Side-chain changes in a minibinder for a HAD-IIIA family hydrolase

The target was a HAD-IIIA family hydrolase from a Bacteroidota bacterium.

Target sequence: MFQFGDKIKAILFDIDGVLTDGSITLDAQGEEVKSFHVRDGQLIRFMQEKGIVFGTISGRKSTAAETRMKALKIDFVRLGQEDKLDAYVQFKKEFKLKDENIVYLGDDVIDIPIFKEVGLAIAPADASPFVLPHVKHQTRKPGGRGVLREVIDALILERGWNIWGEDRPGIGFKR

Starting binder: MSYDFSPESRRIIEAAARRYAERLRREGISRKRAEKARAALTRELWARGFDNEQALYAWEVHYEEYKRQ

Nothing was measured experimentally; all structures and binding effects were computed predictions.

The first mutant carried p.Leu56Tyr in the binder's third helix, where leucine had only grazed target Leu157 and Ile171. The predicted outcome was a gain in binding. The binder shifted, and tyrosine packed against target Asp153, Ile156, Leu157, Ile163 and Phe173 while hydrogen bonding to Asp153. Its ring probably filled a hydrophobic patch, with the hydroxyl suiting the acidic edge. This mutant became the reference, the design on which further changes were made.

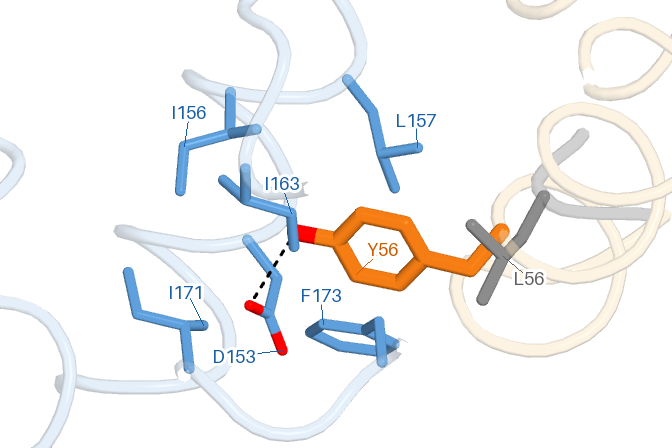
Binder p.Leu56Tyr near target Asp153, Ile156, Leu157 and Phe173, with the old side chain gray, the new one orange and target residues blue. Only one of the repeated predictions is pictured each time, with dashes for its possible hydrogen bonds; the discussion ignores those that don't recur across predictions.

In the second helix, p.Thr42Ser replaced a threonine that lay against target Leu157 and hydrogen bonded to its backbone. The variant was predicted to bind about as well as the reference. Serine preserved both interactions, suggesting that the methyl group was dispensable. The reference was unchanged.

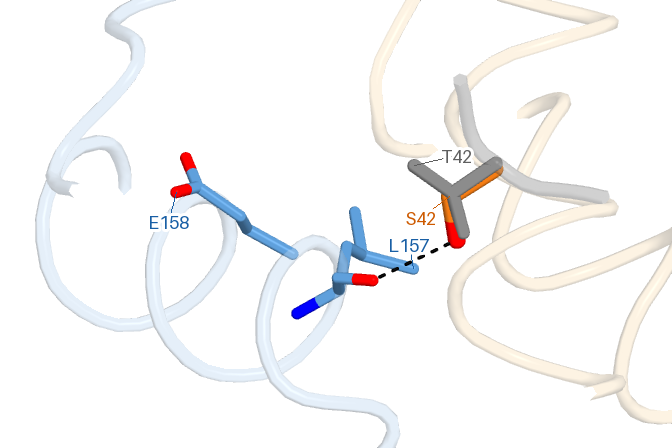
Binder p.Thr42Ser beside target Leu157 and Glu158.

The next mutant combined p.Thr42Ser, p.Asn52Tyr and p.Trp59His. Binder Thr42 and Asn52 had touched target Leu157, while Trp59, in the third helix, had covered target Ile156, Leu157, Gly160, Trp161 and Trp164. Once these changes were made, the modelled grip was looser, so they were dropped. Serine kept its hydrogen bond and tyrosine met target Met1, but histidine reached only Leu157 and Trp164. Shrinking the large hydrophobic ring was a plausible cause, though not isolated.

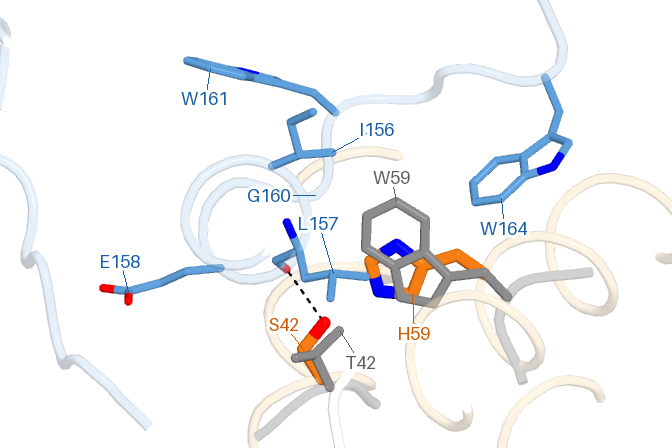
Binder p.Trp59His and p.Thr42Ser near target Leu157, Trp161 and Trp164.

The change p.Arg31Lys replaced a second-helix arginine close to the like charge of target Lys50. With it in place, predicted binding was about the same. Lysine rested against target Glu166, apparently to little benefit, and was not kept.

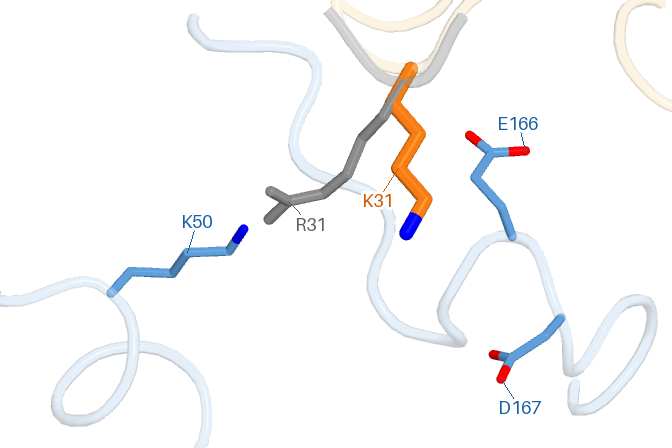
Binder p.Arg31Lys near target Lys50, Glu166 and Asp167.

The change p.Ala39Pro altered a second-helix alanine that skimmed the target from Leu157 to Gly160. Introducing it was predicted to lower binding sharply. Proline touched target Gly160, but the binder moved, and its Arg38 lost a hydrogen bond to that glycine's backbone. Proline cannot donate a helical backbone hydrogen bond and probably distorted the helix. Alanine stayed.

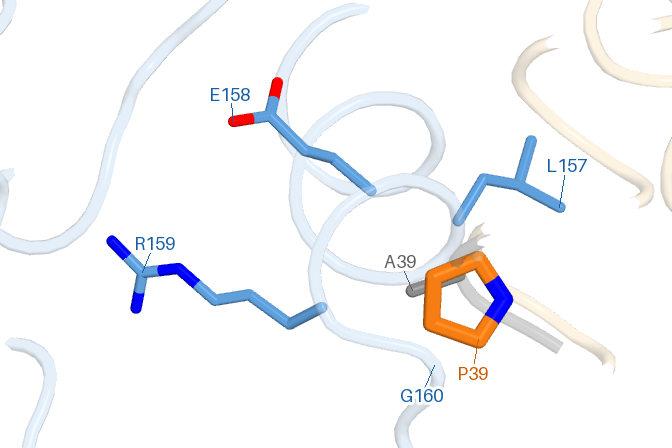
Binder p.Ala39Pro beside target Leu157 through Gly160.

Another mutant joined p.Asn52Tyr, p.Trp59His and p.Glu60Gln in the third helix. Binder Asn52 had touched target Leu157, Trp59 had covered the patch around it, and Glu60 had brushed target Trp164. The computed outcome was a loss of binding. Tyrosine met target Glu150 and Leu157, and glutamine met Trp164, but histidine retained only Leu157. Lost tryptophan packing was again a suspect, and the reference stood.

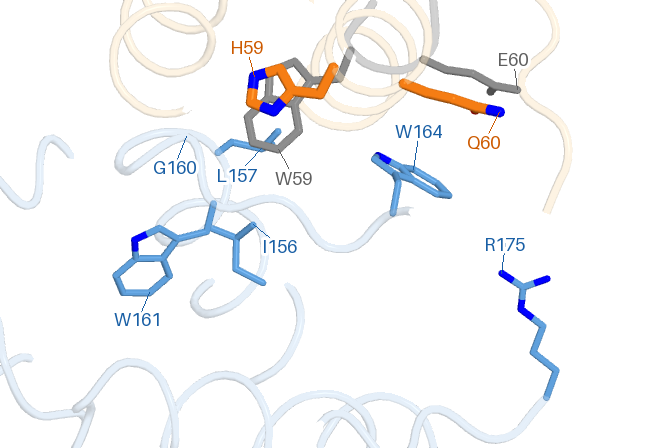
Binder p.Trp59His and p.Glu60Gln near target Leu157, Trp161 and Trp164.

Next came p.Ala39Tyr, p.Tyr56Met and p.Trp59Val. Binder Ala39 had skimmed the target, whereas Tyr56 and Trp59 had both packed around target Ile156 and Leu157. This variant was predicted to bind far worse and was discarded. The new tyrosine touched target Glu158, methionine kept some packing without the Asp153 hydrogen bond, and valine reached only Trp164. Binder Thr42 also lost its hydrogen bond. Removing both aromatic rings probably hurt, but crowding at position 39 could have contributed.

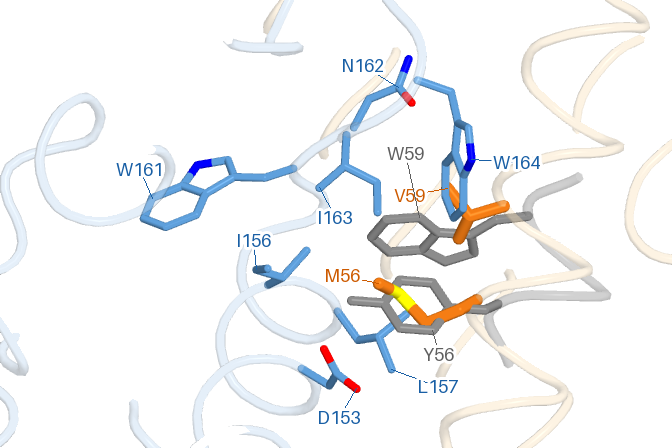
Binder p.Tyr56Met and p.Trp59Val near target Asp153, Ile156, Leu157 and Trp164.

The change p.Trp46Val replaced a second-helix tryptophan spanning target Met1, Ala154, Leu157 and Glu158. Once it was made, the binder was expected to hold more loosely. The pose shifted and valine touched only Met1, presumably being too short to bridge that surface. Tryptophan was retained.

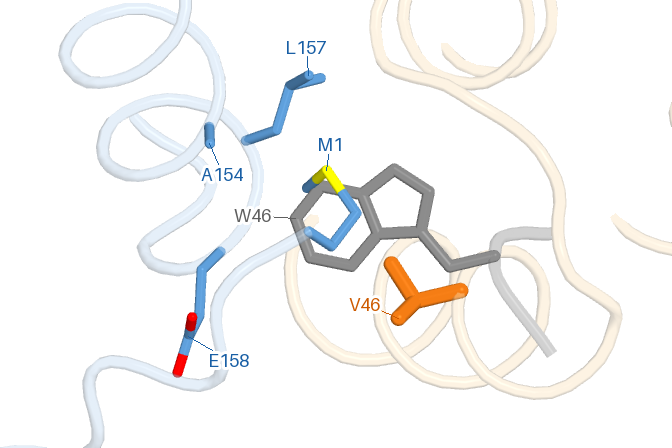
Binder p.Trp46Val near target Met1, Ala154, Leu157 and Glu158.

The change p.Asn52Ala shortened a binder residue that had rested on target Leu157. With it in place, predicted binding was much weaker, and asparagine stayed. Alanine scarcely reached Leu157, but that small contact loss did not explain so large an effect.

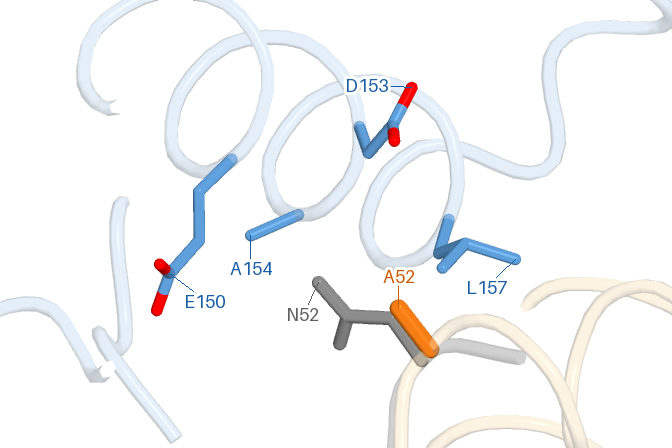
Binder p.Asn52Ala near target Glu150, Asp153 and Leu157.

A further mutant combined p.Asn52Phe, p.Gln54Glu and p.Tyr56Ala in the third helix. Binder Asn52 had touched target Leu157, Gln54 had no steady partner, and Tyr56 had occupied the patch beside target Asp153. Introducing these changes lowered predicted binding, so none was kept. Phenylalanine spread over target Met1, Arg140, Glu150, Asp153 and Ala154, glutamate found no partner, and alanine merely grazed Leu157. The new packing probably could not compensate for losing Tyr56.

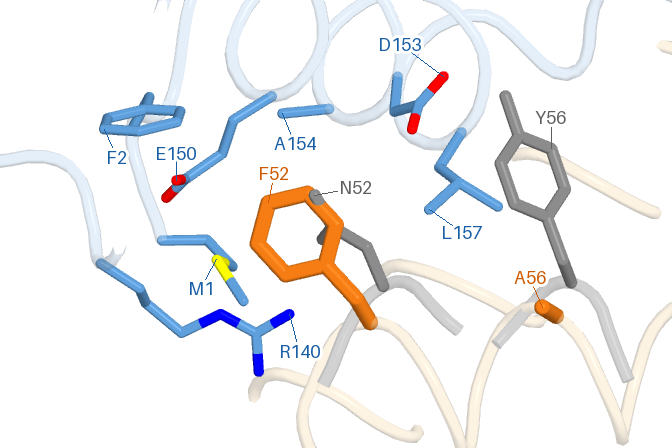
Binder p.Asn52Phe and p.Tyr56Ala near target Met1, Glu150, Asp153 and Leu157.

The changes p.Arg31Glu, p.Thr42Ser and p.Ala55Leu were then made together. Binder Arg31 had sat near target Lys50, while Thr42 and third-helix Ala55 had touched target Leu157. The predicted outcome was a gain in binding. Glutamate brushed target Asn162, serine kept the backbone hydrogen bond, and leucine packed against Leu157. Since serine alone had been neutral, relief of charge repulsion or fuller hydrophobic packing seemed likelier explanations, but neither was isolated. This mutant became the reference.

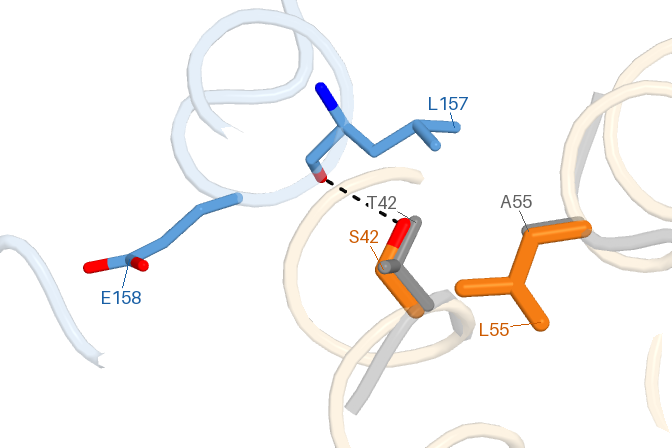
Binder p.Thr42Ser and p.Ala55Leu beside target Leu157 and Glu158.

The following mutant carried p.Asn52Tyr, p.Glu60Gln and p.Tyr66Glu. Binder Asn52 had touched target Leu157, Glu60 had grazed target Trp164, and Tyr66 had no lasting contact. The variant was predicted to bind worse and was set aside. The new tyrosine packed against target Met1, Glu150, Ala154 and Leu157 and hydrogen bonded to Glu150, while binder Trp46 traded Ala154, Leu157 and Glu158 for target Arg140. Contacts at positions 60 and 66 were unchanged, leaving the cause unclear.

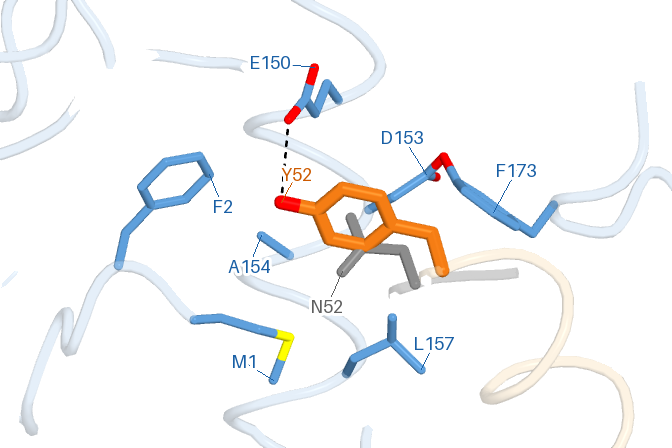
Binder p.Asn52Tyr near target Met1, Glu150, Ala154 and Leu157.

The change p.Arg38Val replaced a second-helix arginine that packed against target Gly160 and Asn162 and hydrogen bonded to the Gly160 backbone. Once it was made, the modelled grip was far looser. Valine only brushed target Leu157, and binder Trp46 lost most of its usual partners. A long hydrogen-bond donor seemed important for reaching this target loop, and arginine stayed.

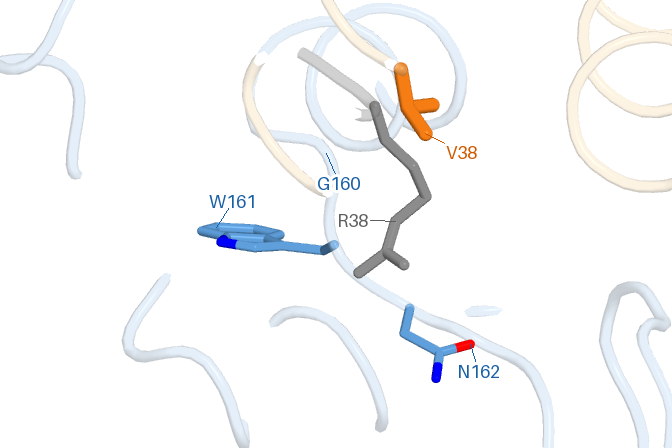
Binder p.Arg38Val near target Gly160, Trp161 and Asn162.

Another mutant combined p.Glu35Asn, p.Arg38Gln and p.Asn52Tyr. Binder Glu35 and Arg38 had both met target Gly160 from the second helix, and Asn52 had touched target Leu157. With these changes in place, predicted binding was much weaker. No reliable placement emerged, so new contacts could not be read. Losing Arg38 was a plausible but unproven cause, and the reference stood.

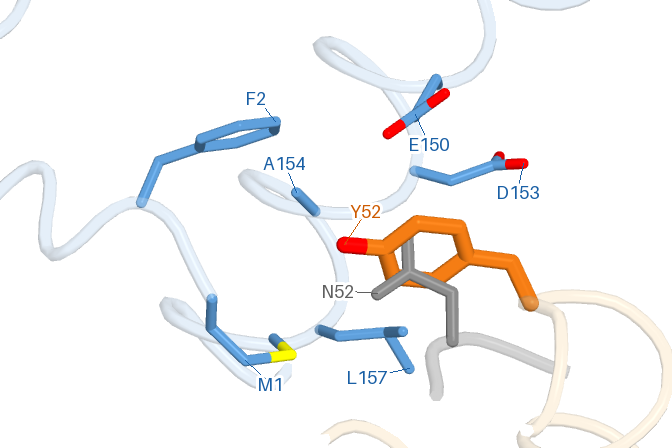
Binder p.Asn52Tyr near target Met1, Glu150 and Leu157.

The change p.Asn52Tyr was then made alone, replacing the asparagine against target Leu157. Introducing it left predicted binding essentially intact. The pose shifted, and tyrosine again hydrogen bonded to target Glu150 and covered Met1, Ala154 and Leu157, while binder Trp46 swung toward target Arg140. Gains and losses perhaps cancelled, suggesting that the earlier losses with this tyrosine depended on accompanying changes. It was not kept.

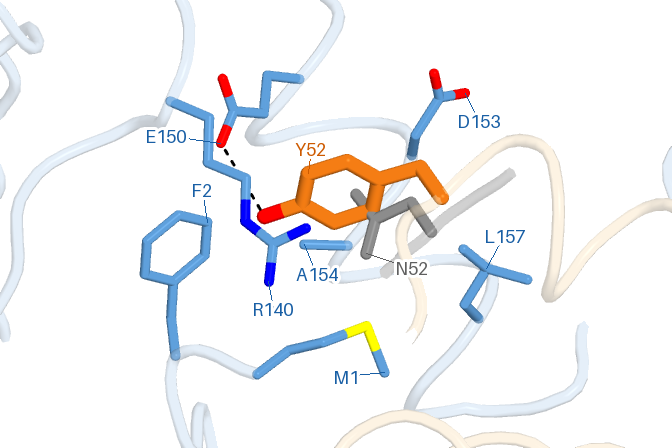
Binder p.Asn52Tyr near target Met1, Arg140, Glu150 and Leu157.

Next came p.Arg38Tyr, p.Ser42Lys and p.Tyr56Phe. Binder Arg38, Ser42 and Tyr56 had hydrogen bonded to target Gly160, Leu157 and Asp153, respectively. The computed outcome was a large loss of binding, and the mutant was dropped. It could not be positioned with confidence. Disrupting those hydrogen bonds together may have unseated it, but no single change could be blamed.

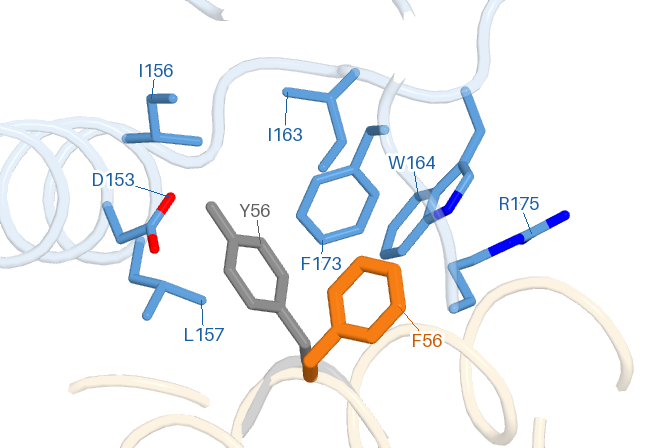
Binder p.Tyr56Phe, laid onto the reference pose, near target Asp153, Ile156, Leu157 and Phe173.

The change p.Ala37Ser altered a second-helix residue with no persistent target contact. The variant was predicted to bind about as well. Serine also stayed clear of the target, which probably explained the indifference, and it was not kept.

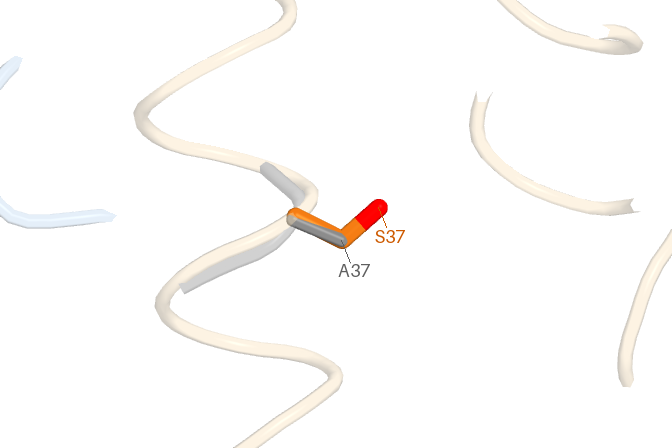
Binder p.Ala37Ser, with no target residue near enough to draw.

The best design overall carried p.Arg31Glu, p.Thr42Ser, p.Ala55Leu and p.Leu56Tyr. It was predicted to bind far better than the starting binder, through a confidently modelled interface.

Final binder: MSYDFSPESRRIIEAAARRYAERLRREGISEKRAEKARAALSRELWARGFDNEQLYYAWEVHYEEYKRQ

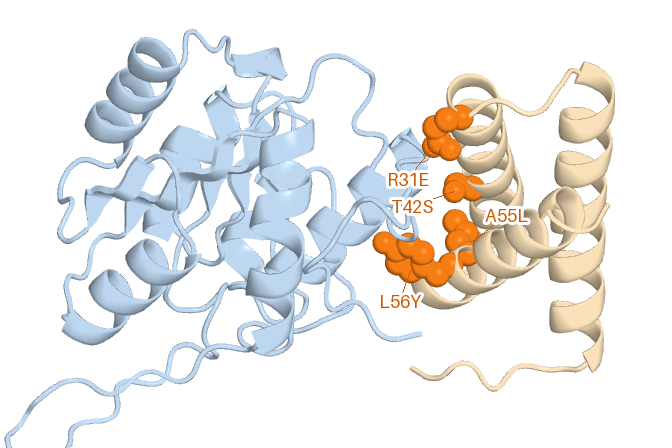
The final complex, with the target pale blue, the binder pale orange and side chains differing from the start as orange spheres.

The predictions favored a binder that surrounded target Leu157 with large aromatic side chains: Trp46 toward target Met1 and Ala154, Trp59 toward Trp161 and Trp164, and Tyr56 toward Ile163 and Phe173, with its hydroxyl at Asp153. They also favored binder Arg38 and a small hydroxyl residue at 42 for hydrogen bonds to the backbone of target Gly160 and Leu157. Binder Glu35 lay against target Gly160, though it was never varied alone. Binder position 52 accepted asparagine or tyrosine, while Glu31 and Leu55 were supported only as part of a combination. The changes to avoid, by these predictions, were proline at 39, alanine at 52, replacement of Arg38 and shrinkage of the aromatic residues at 46, 56 and 59, although the last two were reduced only alongside other changes.